# Nanobody variants against U44-Liphistoxin-Lsp1a_1

The target is U44-Liphistoxin-Lsp1a_1 from Liphistius.

Target sequence: MKTLFLFLCVLLMIRQHSGAKFCTTSKDCSSQECCVQPDRAADYRQCEELGKPGDYCVLNNTPNKDGVYSGTCPCEQATICRHPCKYCFLPNCEVKENV

Starting nanobody, numbered sequentially along the chain: QVQLQESGGGLVQAGGSLRLSCAASGRTSSTGVMGWFRQAPGKEREFVAAIIWSNGRTYDADSVKGRFAISRDNAKNTVYLQMNSLKPEDTAVYYCAAAESTKRTMREGGFDYWGQGTQVTVSS

A model of the two together, with the target as the first chain:
Amino acid sequence: MKTLFLFLCVLLMIRQHSGAKFCTTSKDCSSQECCVQPDRAADYRQCEELGKPGDYCVLNNTPNKDGVYSGTCPCEQATICRHPCKYCFLPNCEVKENV
Amino acid sequence: QVQLQESGGGLVQAGGSLRLSCAASGRTSSTGVMGWFRQAPGKEREFVAAIIWSNGRTYDADSVKGRFAISRDNAKNTVYLQMNSLKPEDTAVYYCAAAESTKRTMREGGFDYWGQGTQVTVSS
Repeated sequence: MKTLFLFLCVLLMIRQHSGAKFCTTSKDCSSQECCVQPDRAADYRQCEELGKPGDYCVLNNTPNKDGVYSGTCPCEQATICRHPCKYCFLPNCEVKENV
Repeated sequence: QVQLQESGGGLVQAGGSLRLSCAASGRTSSTGVMGWFRQAPGKEREFVAAIIWSNGRTYDADSVKGRFAISRDNAKNTVYLQMNSLKPEDTAVYYCAAAESTKRTMREGGFDYWGQGTQVTVSS
């Protein structure tokens, strides 16, 4: 009882300390976020905003079986990850045209 | 702040190879992207290659694809540019660059830190 309660308190403090909401899957995040493992060495997952126009993105970015993305969220619904493009070096989220 | 120091430039015959290094001092979690640009005399600076710290993905300009490879040494906060099958057209000053974030890295203005450059000259 005390050990479980202390463990739960530590988990809550960790979430507040990072400034980002911890998550287990993307369902734990808002509709404008996804659950991400920030880098390969991280042992935590956090909600991050979906990619906006001009943000770097990963082409064909697919989550793992738990709905967690590696390093980078997908683009928001109004945009698509595009590369190559005339004025970009890296894949980026661009507003969809003519649909 | 991050400071970048390039090395490994020089003169090489066409078809040869060079390996450029870029050491970043002031290593912090603020490094999100590192990459290489180049500028030939009378031309605009152009993108060569980049590596994303968080996921390790690399991206190359079409003009160097299959010939150049960017890599990193996580322990030394250093990136490398392996340049193979060099052509006279690859002659340029090569600049290392870094961005703190992957946000708005579409253009050169998204890179916050730049090295002083290293000359690469490819003779025929």

All structures and binding outcomes here come from computation, not from experiment.

## Y59P

Y59P is predicted to be very harmful. The parent's Tyr59, in CDR2, hydrogen-bonds to target Tyr56 and rests against it, Leu90 and Pro91. The variant cannot be placed reliably, probably because proline lacks the ring's reach and constrains the backbone.

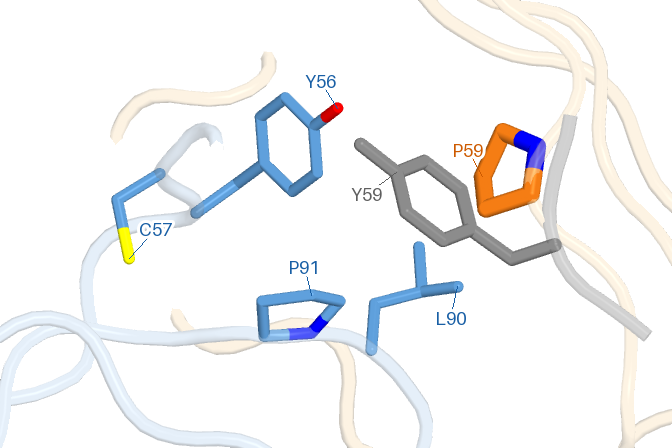
Y59P beside target Tyr56, Cys57, Leu90 and Pro91, with the old side chain gray, the new one orange and target residues blue. Each close-up shows one of several predicted models, with close polar atoms joined by dashes; the text follows the consensus of the predictions, so the two can differ.

## V33L+R57Y+E108D

V33L+R57Y+E108D is expected to be a weaker binder. In CDR2, Tyr57 loses the contact Arg57 makes with target Val58, and in CDR3 the shorter Asp108 loses a marginal one with target Phe89. Leu33 in CDR1 only grazes the target, much as valine does.

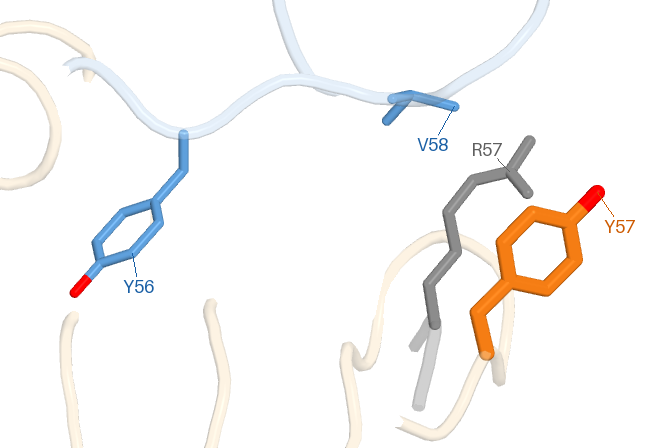
R57Y with target Tyr56 and Val58.

## A50S+T102L+R104F+E108M

Together, A50S+T102L+R104F+E108M are predicted to be harmful, and the binding mode becomes uncertain. The parent's Thr102, in CDR3, lies against target Tyr56 and shares a backbone hydrogen bond with it. The other three positions make only glancing contacts, but no single cause is isolated.

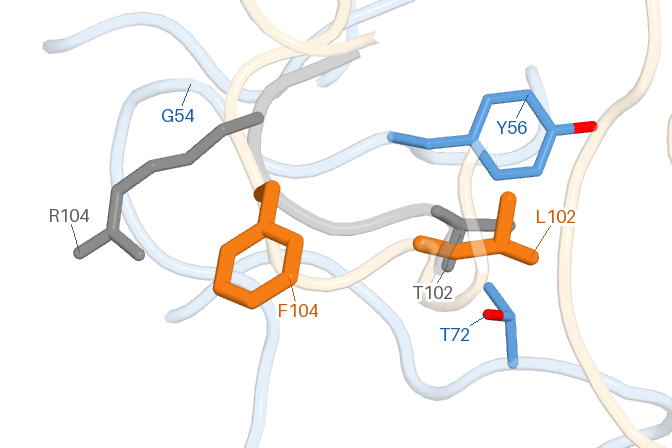
T102L and R104F with target Gly54, Tyr56 and Thr72.

## S29F

S29F is predicted to be harmless, with no benefit either. Neither side chain at this CDR1 position makes lasting contact with the target. Binder Arg72 comes near the like-charged target Arg40 at no evident cost.

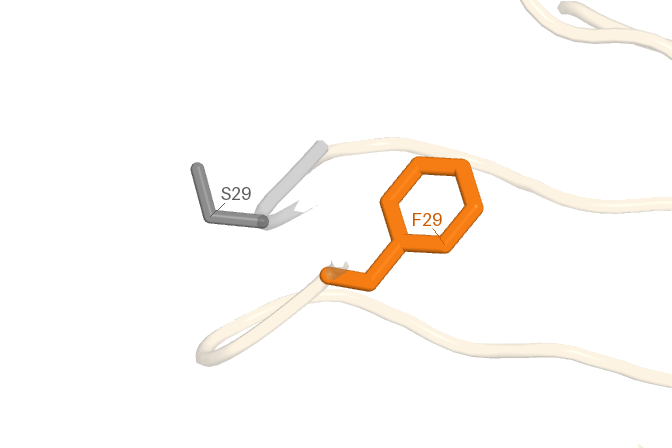
S29F, with no target residue close enough to draw.

## T102Y

T102Y is expected to give a weaker binder. Threonine's close fit against target Tyr56 gives way to an uncertain placement, which suggests that a large side chain is hard to accommodate where the two backbones meet.

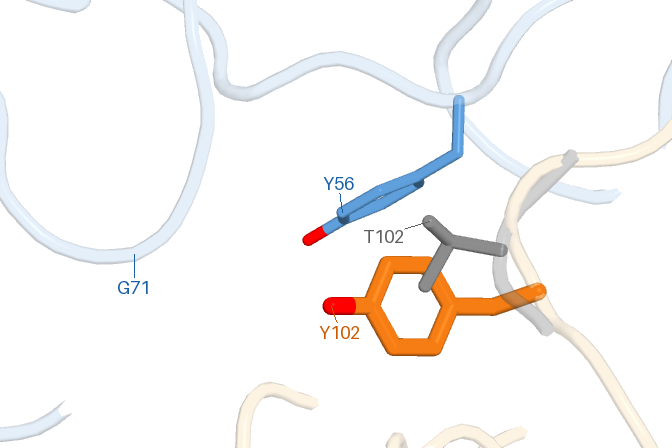
T102Y with target Tyr56 and Gly71.

## Y59M+T102L+M106L+E108Q

A much weaker binder is expected from Y59M+T102L+M106L+E108Q, for which no dependable complex emerges. The mutations remove the Tyr59 ring and alter two CDR3 residues with backbone bonds to the target, Thr102 to Tyr56 and Met106 to Phe89. Their separate effects are unknown.

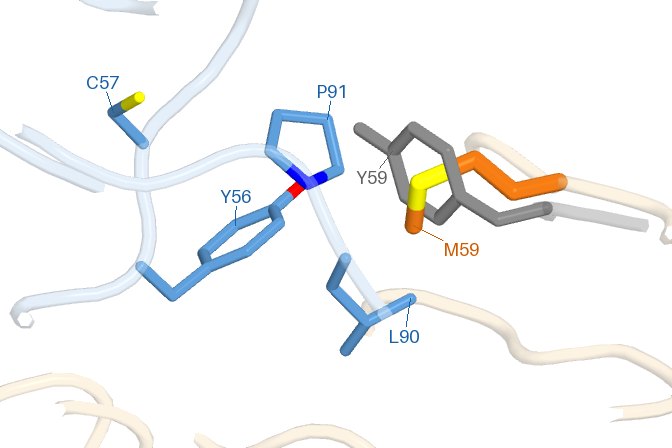
Y59M with target Tyr56, Cys57, Leu90 and Pro91.

## R104F

R104F is predicted to be harmful. The parent's Arg104, in CDR3, only brushes target Gly54 and Asp55, whereas Phe104 lies against target Tyr56 and bonds to its backbone. Binder Thr102 loses those same interactions, and Arg57 leaves target Val58. The new ring appears to displace existing contacts instead of adding to them.

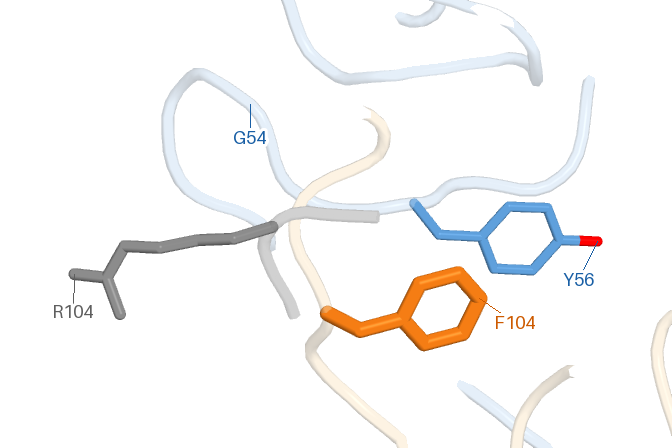
R104F with target Gly54 and Tyr56.

## Y59S+T102R+R104F+R107A

Y59S+T102R+R104F+R107A is expected to be a far weaker binder, and its position on the target is unresolved. It removes the Tyr59 ring, enlarges residue 102 and repeats R104F, all resembling earlier losses. The parent's Arg107, in CDR3, only skims target Tyr87 and Phe89.

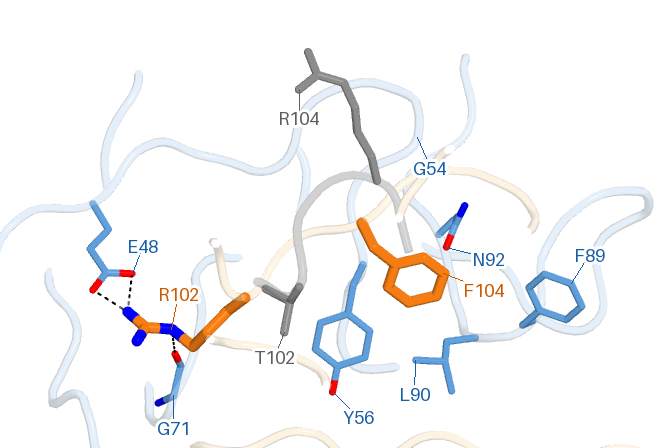
R104F and T102R with nearby target residues, including Gly54, Tyr56, Phe89 and Leu90.

## R57L

R57L is predicted to be harmless but no improvement, so the parent stays. Leucine meets target Val58 as arginine does, suggesting that this contact relies on aliphatic carbons more than on charge.

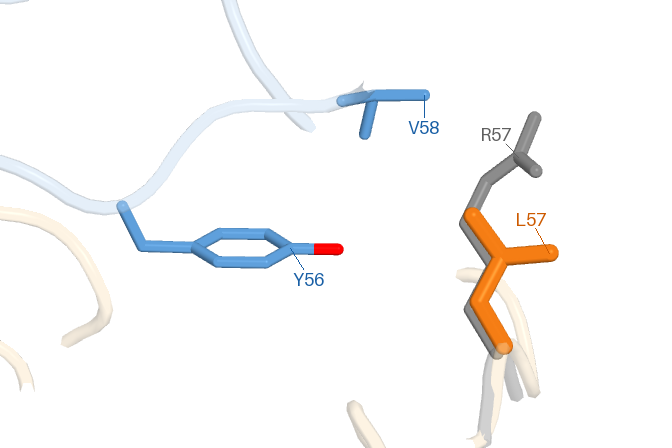
R57L with target Tyr56 and Val58.

## N55Y

N55Y is predicted to be helpful and becomes the parent. Asn55, in CDR2, makes only fleeting contacts. Tyrosine hydrogen-bonds to the backbone of target Gln37 and Asp39 and settles against Pro38, Asp39, Arg40, Ser70 and Gly71. Its length and polar tip apparently let it engage loops that asparagine hardly reaches.

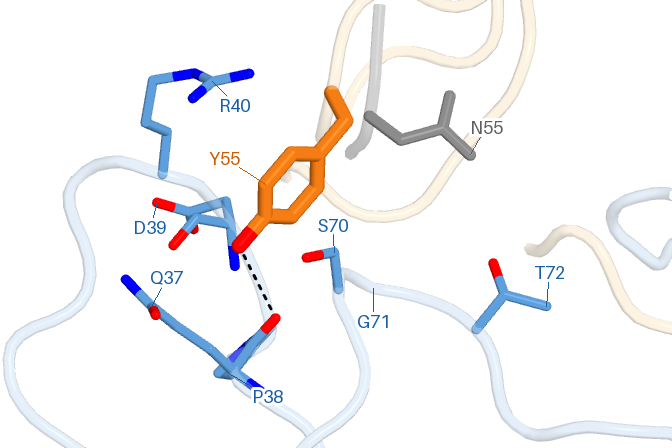
N55Y with target Gln37 to Arg40 and Ser70 to Thr72.

## S30R+W53H+S101N+T102A

S30R+W53H+S101N+T102A is expected to be a stronger binder, and all four mutations carry forward. In CDR1, Arg30 turns serine's faint contact with target Asp39 into a salt bridge, a plausible but unisolated source of the gain. His53 and Asn101 stay clear of the target, like their predecessors.

CDR3 also rearranges. Ala102 only grazes target Tyr56, while binder Lys103 trades its salt bridge with target Asp55 for hydrogen bonds to the backbone of Glu49 and Tyr56. Binder Met106 exchanges its backbone bond to target Phe89 for packing.

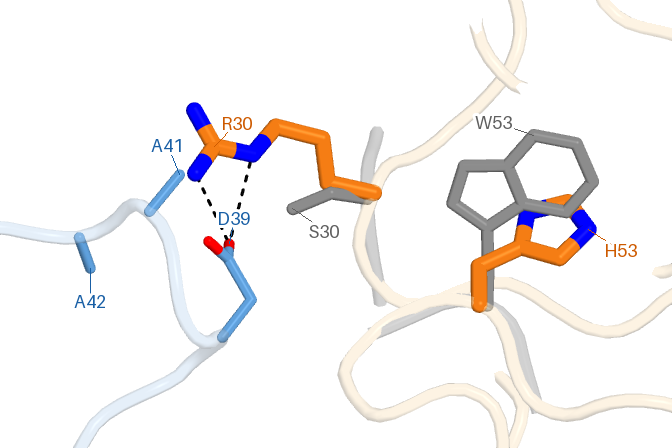
S30R and W53H with target Asp39, Ala41 and Ala42.

## T31I+G32L+A99L

T31I+G32L+A99L is predicted to be very harmful. These CDR1 and CDR3 positions form no persistent target contact before or after. However, binder Arg30 loses its salt bridge, and Arg57 and Lys103 lose hydrogen bonds to the backbone of target Ser70 and Tyr56, respectively. The added bulk may disturb the binder's loops indirectly.

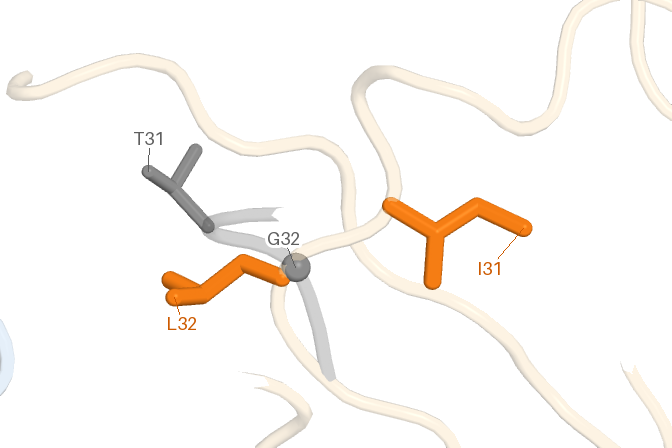
T31I and G32L, with the old binder laid onto the new pose and no target residue close enough to draw.

## R30F+S54L+Y55A

R30F+S54L+Y55A is expected to be a much weaker binder. Phe30 cannot form the salt bridge with target Asp39, Leu54 in CDR2 meets that residue more loosely than serine, and Ala55 loses all of tyrosine's contacts. Stripping three polar groups from around an acidic residue, with little to replace them, probably explains the loss.

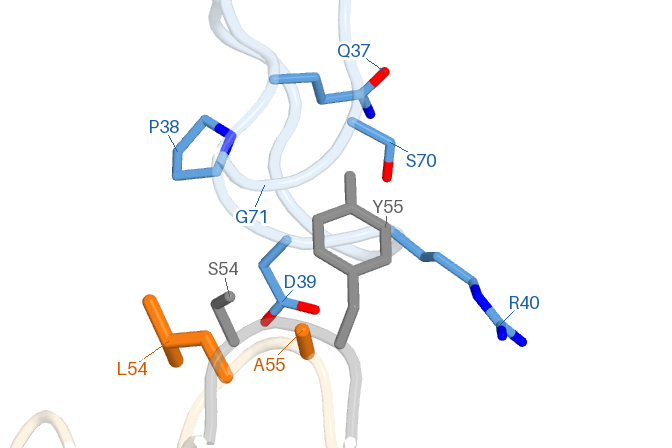
Y55A and S54L with target Gln37 to Arg40, Ser70 and Gly71.

## R57P+R107K+F111I

R57P+R107K+F111I is predicted to be very harmful and yields no trustworthy complex. In this parent, Arg57 contacts target Val58 and Ser70, Arg107 bonds to target Gly54 and pairs with Asp55, and Phe111 in CDR3 leans on target Phe89. Lysine keeps the charge, but the other two mutations stiffen CDR2 and remove an aromatic ring. Any of the three could contribute.

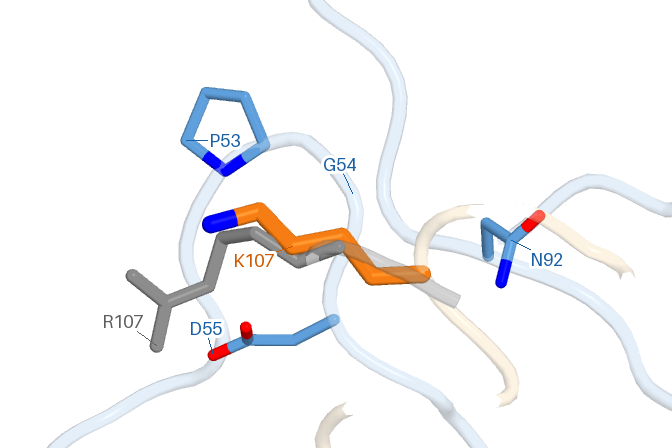
R107K with target Pro53, Gly54, Asp55 and Asn92.

## G32L+Y55G+A99L

G32L+Y55G+A99L is expected to be a stronger binder and becomes the parent. The nanobody shifts on the target, and both leucines now lie against target Tyr56, with Leu32 also reaching Gly71. Binder Thr28 and Ser29 gain hydrogen bonds to target Asp39 and Arg40. In exchange, Gly55 gives up tyrosine's contacts, binder Arg57 leaves target Val58 and Ser70, and Tyr59 loses its hydrogen bond.

The same leucines fare badly alongside Ile31 and Tyr55. Removing the tyrosine may permit the shift, although keeping Thr31 could also matter.

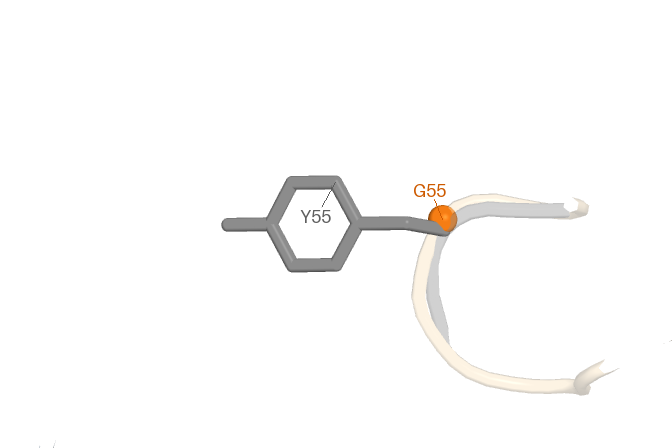
Y55G, with the old binder laid onto the new pose and no target residue close enough to draw.

## T28N+L32V+T105A+R107V

T28N+L32V+T105A+R107V is predicted to be very harmful, leaving the orientation in doubt. Valine shortens the side chain that meets target Tyr56 and Gly71, and Ala105 in CDR3 lacks the hydroxyl that bonds to that tyrosine's backbone. Either could matter. The parent's Thr28 binds target Arg40 through its backbone, and Arg107 no longer engages the target.

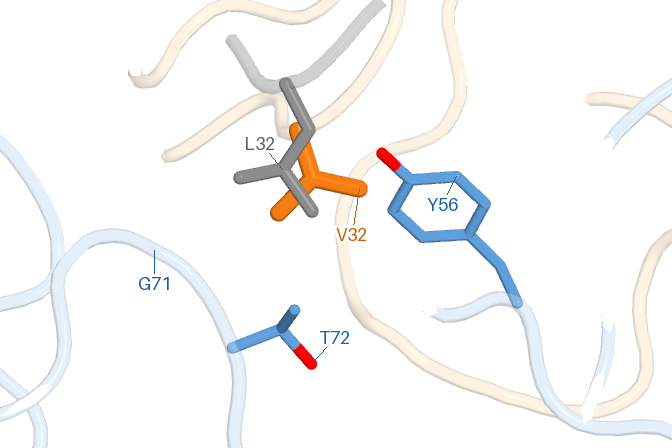
L32V with target Tyr56, Gly71 and Thr72.

## R30S+A102T+K103N

A far weaker binder is expected from R30S+A102T+K103N. Ser30 loses arginine's hydrogen bond to target Tyr44 and its close fit against Pro38 and Asp39. Thr102 lacks the backbone bond and packing that Ala102 now has with target Tyr56. Asn103 forfeits lysine's salt bridge to target Asp55 and its bonds to the Glu49 and Leu50 backbone. New hydrogen bonds from binder Asn101 and Arg104 evidently do not compensate.

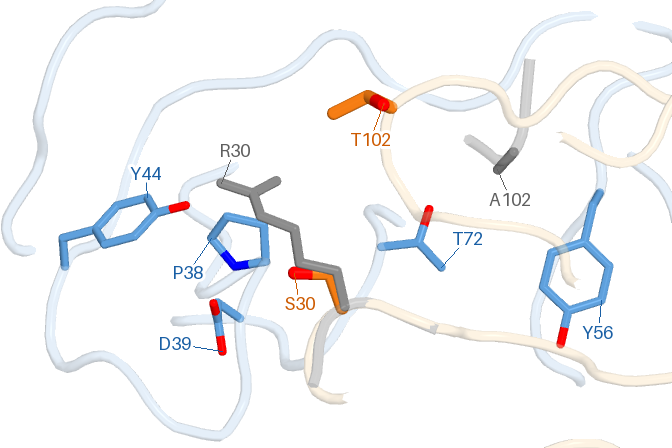
R30S and A102T with target Pro38, Asp39, Tyr44, Tyr56 and Thr72.

## Final design and target preferences

The best design carries S30R+G32L+W53H+N55G+A99L+S101N+T102A. It is expected to be a much stronger binder than the starting nanobody, and its interface is modelled with confidence.

Final sequence: QVQLQESGGGLVQAGGSLRLSCAASGRTSRTLVMGWFRQAPGKEREFVAAIIHSGGRTYDADSVKGRFAISRDNAKNTVYLQMNSLKPEDTAVYYCAALENAKRTMREGGFDYWGQGTQVTVSS

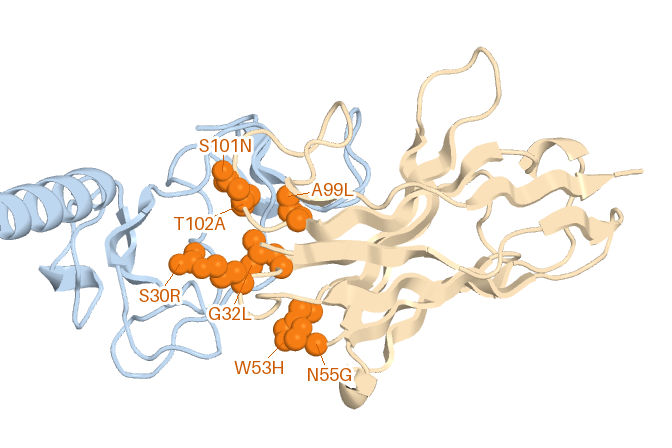
The whole final complex, with the target pale blue, the binder pale orange and side chains that differ from the start as orange spheres.

The predictions favor nonpolar side chains around target Tyr56, supplied by binder Leu32, Val33, Ile52, Leu99, Ala102 and Met106, with residues 102 and 105 bonding to its backbone. Target Phe89, Leu90 and Pro91 suit aromatic partners, here binder Phe37, Phe47, Tyr59 and Phe111.

The charged loops favor polar partners. Binder residues 27 to 31 and His53 engage target Pro38 to Tyr44, with Arg27 pairing with Asp39 and Arg30 bonding to Tyr44. The long, positive binder Lys103 serves target Asp55 and the Glu49 and Leu50 backbone. Position 55 depends on the pose: tyrosine helps in the original one, while glycine accompanies the shifted one.

The predictions argue against replacing Tyr59, placing bulky residues at 102 or putting phenylalanine at 104. Removing Arg30 or Lys103 and shortening Leu32 also look unfavorable, although these are tested only in combination.